Side-chain changes in a minibinder against a Sphingomonadales Beta/Gamma crystallin

The target is a Beta/Gamma crystallin from Sphingomonadales.

Target sequence: MALTIAALAGIATVTGPAVAKERLTGEQQLEKMLEGRVAGKPQSCISRFQQDNMKMIDGTALVYGRGKTLWVNVPTNPDSLDDSDILVTRQFGGQLCRMDMVNTVDRMNGFYTGNVFLSEFVPYTRTN

Starting binder: QPERVFLYNGGQVITFTLSPELAALPKRKGMQAFYRFIARYLRENAEGVSSDDFMRKFERFLRQ

Predicted complex (target, then binder):
């Protein structure tokens, strides 16, 4: 199986596993997501409304929100972020905070696979 | 206070609230049984989940 990733510009050709291109590292994916945004002061917690949208960048970070501000959390053990897992967080009081534990569960068999520990949330806000 | 559970699966976020009574039941069946139920539910309902539907089925599961 040949991996081919064509560039995103223009007419691009993408084939199997020998993909050259847009297979971005986790850091590159995060950097692209944060384009045009400015980092604000880190904060310990985010509200439950800010948790209604989240994206995992495999091995890298959790990104909450979808509007003008995104909140980035790089867990203390980011290598444990696996996009094949279900994340399960149990909360009291409606906030998600640094030091909170997020359990990871295998999507296919339901076995507990571990956890990640949240760090501070860094808000990134669009400048326009 | 009621416990809030936040699930993330493949870009989809699902939240629901457990009363203290229901929150105690997973401990009796064991957390692994709870996780297995969650994984099965999410696989079977990938198109769109409902907190009400999840809770109805989850409550039934816990009381079996």
């Amino acid at each position: 199986m040949a991996l081919t990733i064509a560039a995103l510009a223009g007419i691009a050709t993408v084939t199997g596993p020998a993909v050259a291109k847009e297979r971005l590292t986790g850091e590159q994916q995060l950097e692209k997501m944060l384009e045009g945004r400015v980092a604000g002061k880190p904060q310990s917690c985010i509200s439950r409304f800010q948790q209604d949208n989240m994206k995992m960048i495999d091995g890298t970070a959790l990104v909450y929100g979808r509007g003008k501000t995104l909140w980035v959390n790089v867990p203390t053990n980011p290598d444990s972020l696996d996009d094949s897992d279900i994340l399960v967080t149990r909360q009291f009081g409606g906030q998600l905070c640094r030091m909170d534990m997020v359990n990871t569960v295998d999507r296919m068999n339901g076995f507990y696979t571990g956890n990640v520990f949240l760090s501070e949330f860094v808000p990134y806000t669009r400048t326009n | 206070q009621p416990e809030r559970v936040f699930l993330y699966n493949g870009g989809q976020v699902i939240t629901f609230t457990l009363s203290p009574e229901l929150a105690a039941l997973p401990k009796r069946k064991g957390m692994q049984a709870f996780y297995r139920f969650i994984a099965r539910y999410l696989r079977e309902n990938a198109e769109g989940v409902s907190s009400d539907d999840f809770m109805r089925k989850f409550e039934r599961f816990l009381r079996q």

All structures and outcomes here are computed rather than measured, so real binding may differ.

The first variant, Q1P, leaves the modelled interaction about the same. Gln1, at the binder's tip, only brushes target Phe92 and Gly93, and proline still grazes Phe92, so little seems to be at stake. The starting design remains the current lead.

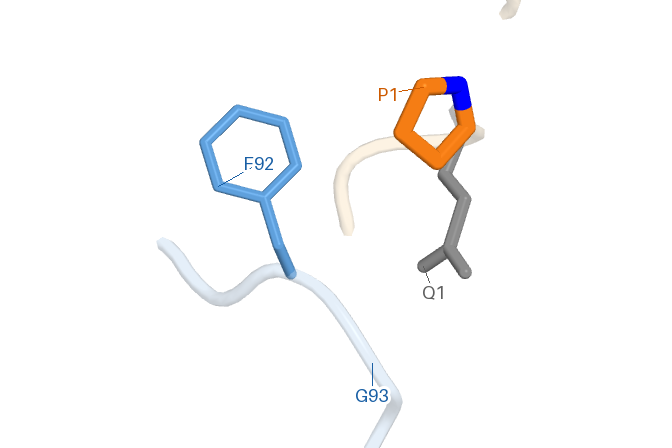
Q1P, with the old side chain in gray, the new one in orange, and target Phe92 and Gly93 in blue. Each close-up shows one of several predicted models, with close polar atoms joined by dashes; some don't hold up in repeat predictions, and the text doesn't count them.

R4F, in the binder's first strand, is neither favored nor disfavored by the calculation. Phenylalanine removes a positive charge near target Arg48 and rests against Arg48, Gln91 and Gly94, with no net benefit. The backbone hydrogen bond to target Gln91 persists.

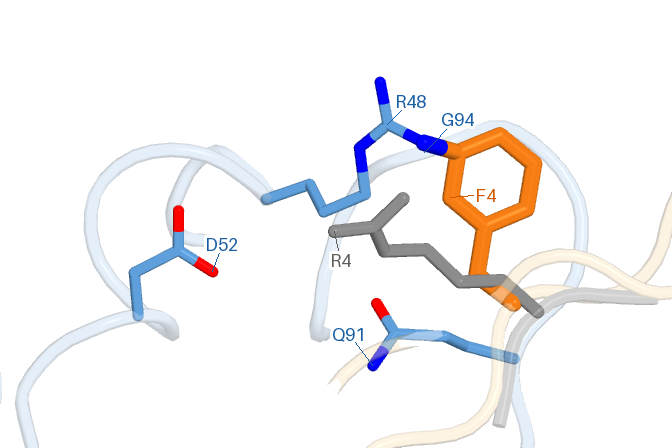
R4F beside target Arg48, Asp52, Gln91 and Gly94.

Combining V13S in the second strand with A39F in the second helix weakens the modelled interaction. Serine loses valine's faint contacts with target Gln51 and Met54. The phenylalanine lies along the target loop from Arg107 to Gly110, while binder Arg43 loses its hydrogen bonds to that loop. The ring may crowd the arginine out, though either mutation could be responsible.

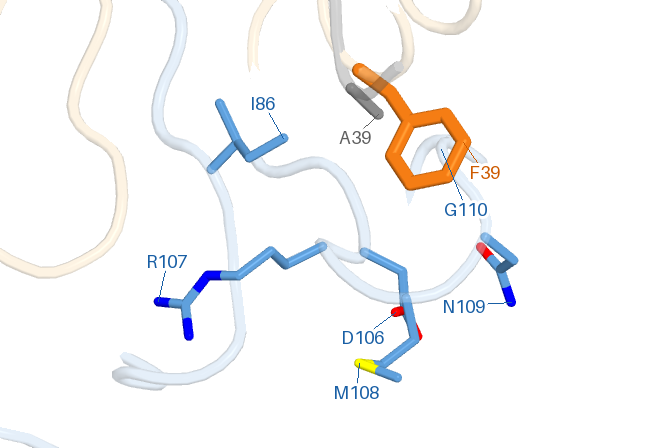
A39F with target Ile86 and the stretch from Asp106 to Gly110.

The calculation disfavors Y8L with R36P. In the first strand, leucine keeps the backbone pairing with target Leu87 but loses tyrosine's packing and hydrogen bond at target Met56. Proline may distort the second helix, where binder Gln32 lets go of target Gly110 and Phe111. The two effects cannot be separated here.

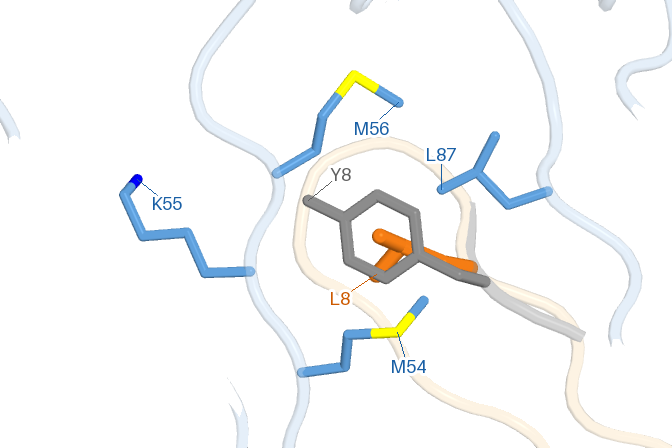
Y8L against target Met54, Lys55, Met56 and Leu87.

With Y8E and L42Q, the modelled interaction gets much weaker. Glutamate still reaches target Met54 but gives up the packing and hydrogen bonds with Met56 and Leu87. Gln42, in the binder's second helix, stays against target Ile86. Both mutations put polar groups on greasy surfaces, where shedding water is probably costly.

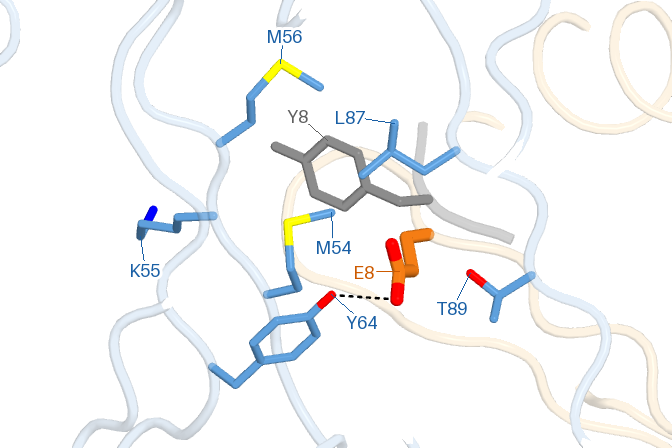
Y8E among target residues including Met54, Met56, Tyr64 and Leu87.

Y8T alone makes the design less likely to bind, by the model. Threonine generally suits strands, yet here it retains only the contact with target Met54, and the hydrogen bonds to Met56 and Leu87 disappear. This isolates binder Tyr8 as important, presumably because its ring spans the patch and carries a hydroxyl to the target backbone.

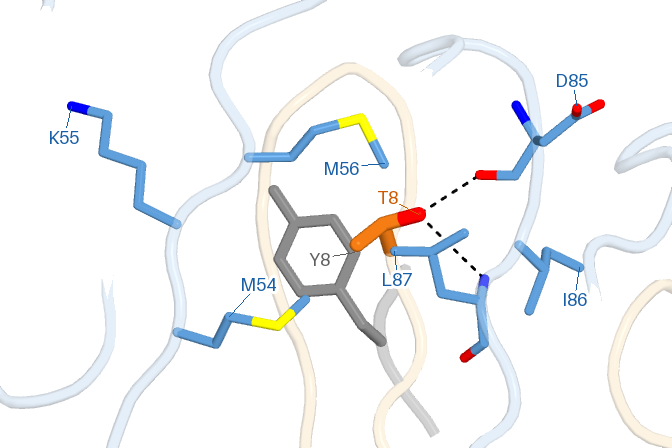
Y8T facing target Met54 to Met56 and Asp85 to Leu87.

Pairing Q1I with V13I strengthens the modelled interaction, and this variant becomes the current lead. Binder Ile1 makes no lasting contact, whereas Ile13 settles against target Asn53 and Met54, in an area valine only skimmed. The longer side chain is a plausible explanation, although neither mutation is tested alone.

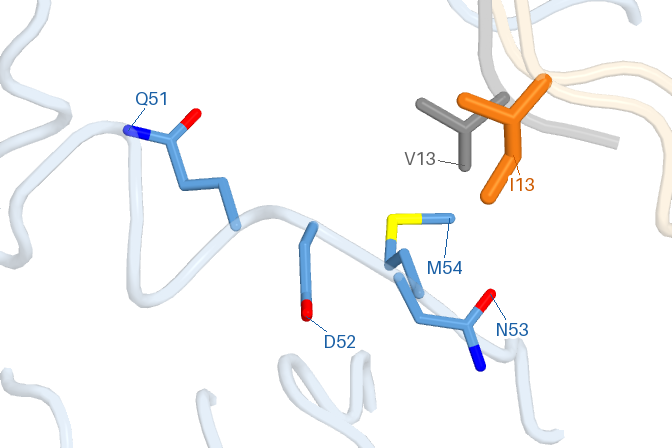
V13I next to target Gln51, Asp52, Asn53 and Met54.

R4S with N9D, both in the first strand, is disfavored by the calculation. Serine preserves the backbone bond to target Gln91, and aspartate stays against target Ile86 and Arg107, even forming a salt bridge with the latter. These contacts do not explain the loss, but they show that a new charge pair guarantees nothing.

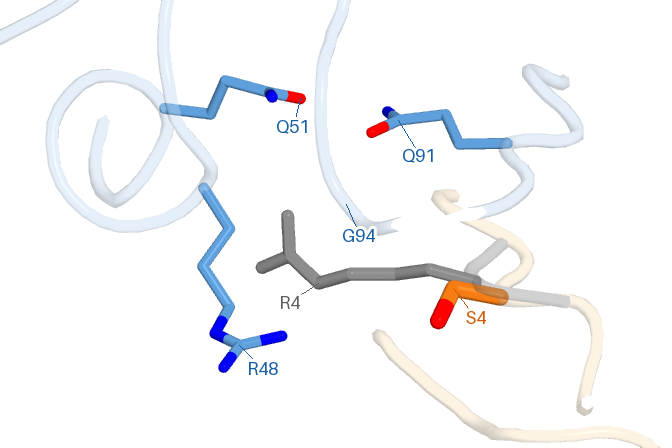
R4S near target Arg48, Gln51, Gln91 and Gly94.

Y35F, in the second helix, makes no appreciable difference to the calculation. The hydrogen bond to target Asn103 goes with the hydroxyl, while the ring still sits among Val88, Asn103, Val105 and Tyr112. That suggests packing matters more here than the polar bond.

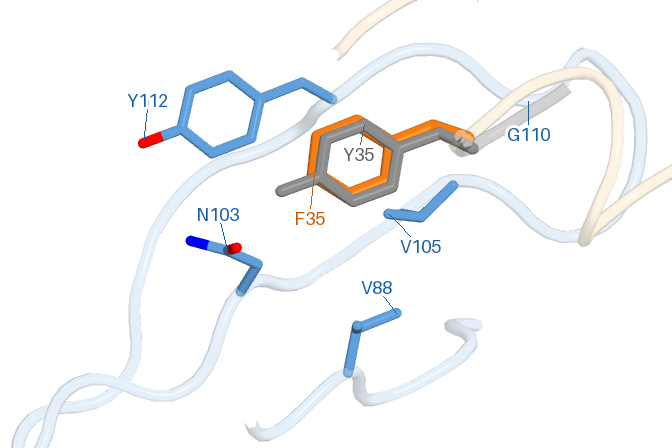
Y35F among target Val88, Asn103, Val105, Gly110 and Tyr112.

A variant carrying Y8P and L42F is far less likely to bind, by the model. Proline has no backbone NH to donate, and the pairing with target Leu87 is lost. The strand slips: binder Arg4 now pairs with target Thr89 instead of Gln91, taking the partner of binder Phe6. In this pose, binder Phe42 hardly reaches target Ile86. A disrupted strand is the likely cause, though two mutations are present.

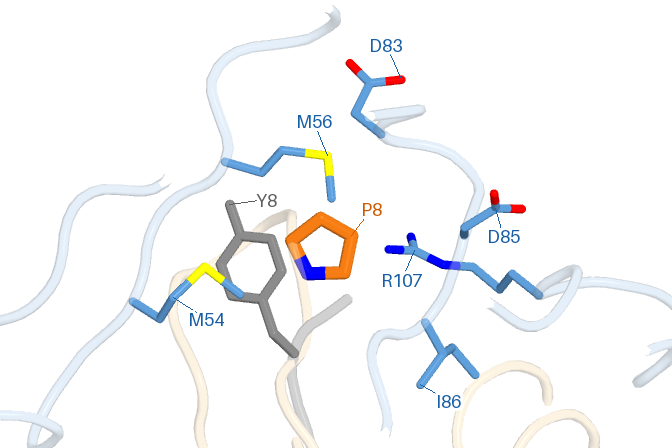
Y8P, with the old binder laid onto the new pose, near target residues including Met56, Asp83 and Asp85.

E3I together with N9F comes out level with the current lead in the calculation. Isoleucine keeps the first strand against target Arg90 and Phe92 but cannot form glutamate's salt bridge to Arg90. Phenylalanine meets target Ile86 and Arg107, as asparagine does. The salt bridge looks dispensable, unless the two changes offset each other.

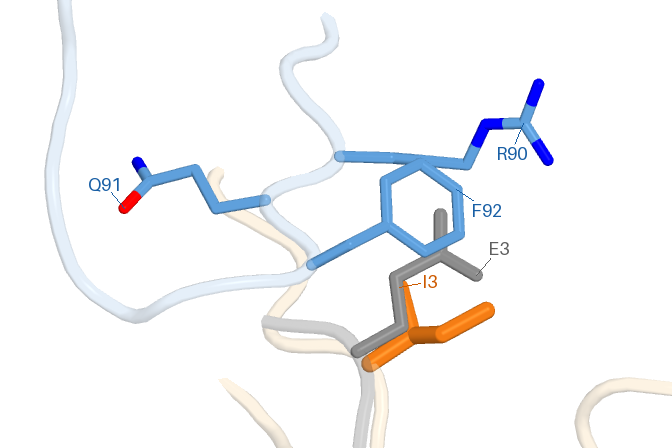
E3I alongside target Arg90, Gln91 and Phe92.

On its own, L42F is favored by the calculation and joins Q1I and V13I in the current lead. Both leucine and phenylalanine lean on target Ile86, so no new partner explains the gain; the broader ring may cover that hydrophobic side chain better. This result also points to proline as the problem in the Y8P and L42F pair.

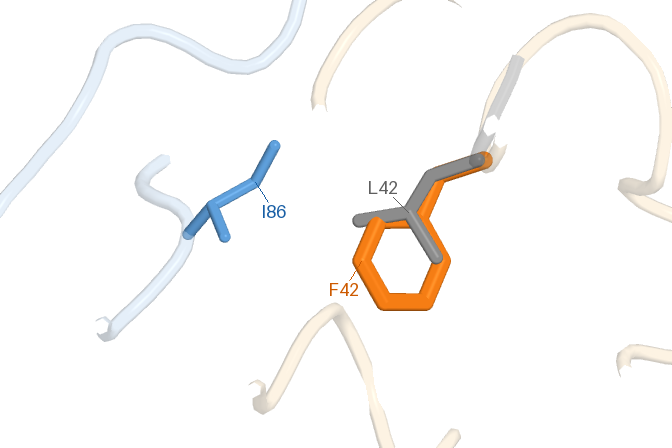
L42F beside target Ile86.

F58L, in the third helix, leaves predicted binding essentially unchanged. Neither side chain makes sustained contact with the target, and the binder appears to tolerate the smaller hydrophobic residue.

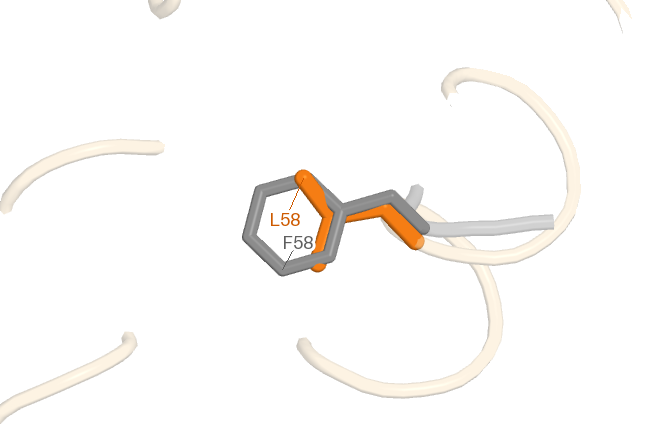
F58L, with no target residue close enough to be drawn.

The calculation is indifferent to R43K in the second helix. Arginine lies against target Met108 and hydrogen-bonds to its backbone, while lysine holds no stable contact. These interactions seem to add little, which casts doubt on their loss as the sole reason for the V13S and A39F result.

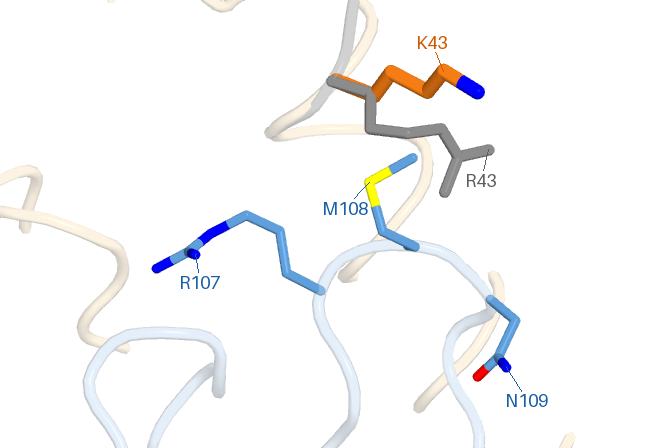
R43K by target Arg107, Met108 and Asn109.

After N9Y, the modelled interaction is about as strong as before, so the current lead keeps asparagine. Tyrosine retains the contact with target Ile86 and the hydrogen bond to Arg107, and spreads onto Ser84 and Asp85. Covering those polar residues may offer little hydrophobic reward.

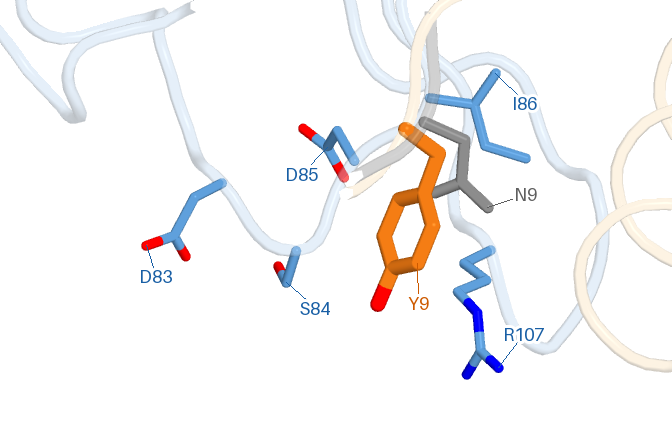
N9Y with target Asp83 to Ile86 and Arg107.

I13S plus Y35I gives a weaker modelled interaction. Serine drops the contacts with target Asn53 and Met54. Binder Ile35 still meets target Val105 and Tyr112 but loses Val88 and the hydrogen bond to Asn103. Since Y35F loses that bond without penalty, reduced packing at one or both positions is the likelier cause.

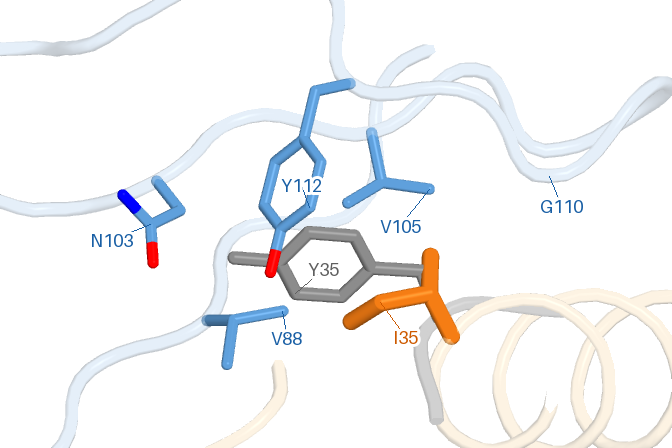
Y35I with target Val88, Asn103, Val105, Gly110 and Tyr112.

R4M is about as likely to bind as the current lead, by the model. Methionine stays against target Arg48 without the like charge and keeps the backbone bond to Gln91, but loses a hydrogen bond to Gln51. As with R4F, the backbone seems to matter more than the charge.

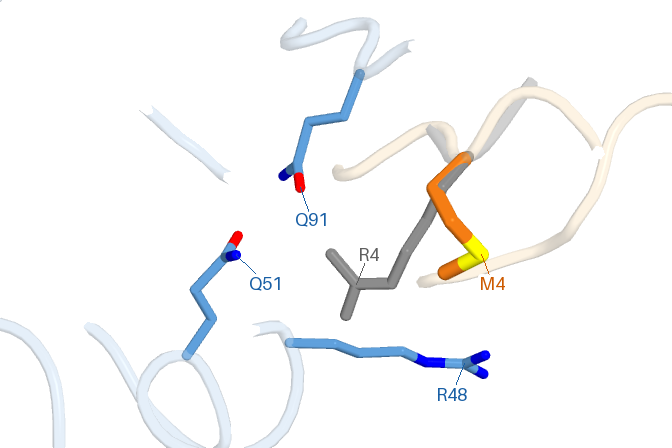
R4M near target Arg48, Gln51 and Gln91.

With P26L, in the first helix, the modelled interaction gets stronger, and the mutation is kept. Proline has no persistent target contact, and leucine only grazes target Arg90, which hardly explains the gain. Replacing proline may let the local backbone settle more comfortably.

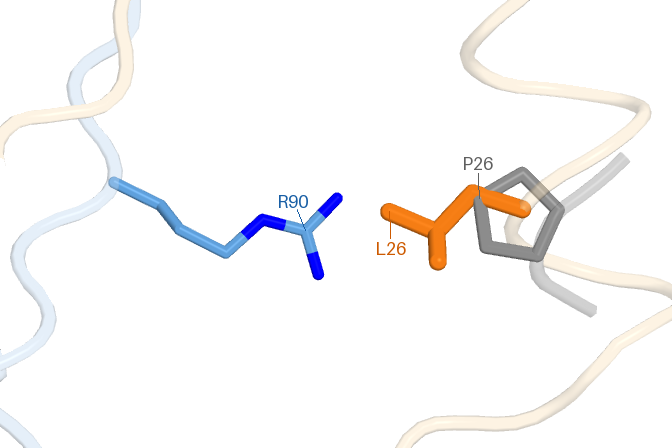
P26L near target Arg90.

The best design overall carries Q1I, V13I, P26L and L42F, and the calculation favors it over the start by a large margin.

Final binder: IPERVFLYNGGQIITFTLSPELAALLKRKGMQAFYRFIARYFRENAEGVSSDDFMRKFERFLRQ

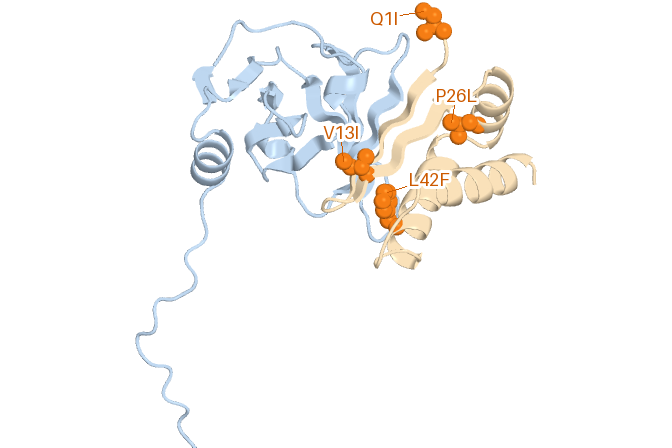
The final complex, with the target in pale blue, the binder in pale orange, and side chains that differ from the start as orange spheres.

For this target, the predictions favor a binder strand whose backbone at positions 4, 6 and 8 pairs with target Gln91, Thr89 and Leu87. Tyrosine is preferred at binder position 8, where it covers target Met54, Met56 and Leu87 and bonds to the Met56 backbone. Binder Phe6 and Ile13 add hydrophobic cover around target Met54. On the binder's second helix, the model favors an aromatic ring at 35, either tyrosine or phenylalanine, against target Val88, Val105 and Tyr112, and phenylalanine at 42 over target Ile86. It also prefers leucine to proline at binder position 26.

Binder positions 3, 4, 9 and 43 accept some other side chains without predicted gain, although R4S with N9D is disfavored. The predictions argue against shorter or charged residues at position 8, and especially against proline there. Serine at 13, isoleucine at 35, proline at 36, phenylalanine at 39 and glutamine at 42 also deserve caution, though each appears only alongside another mutation.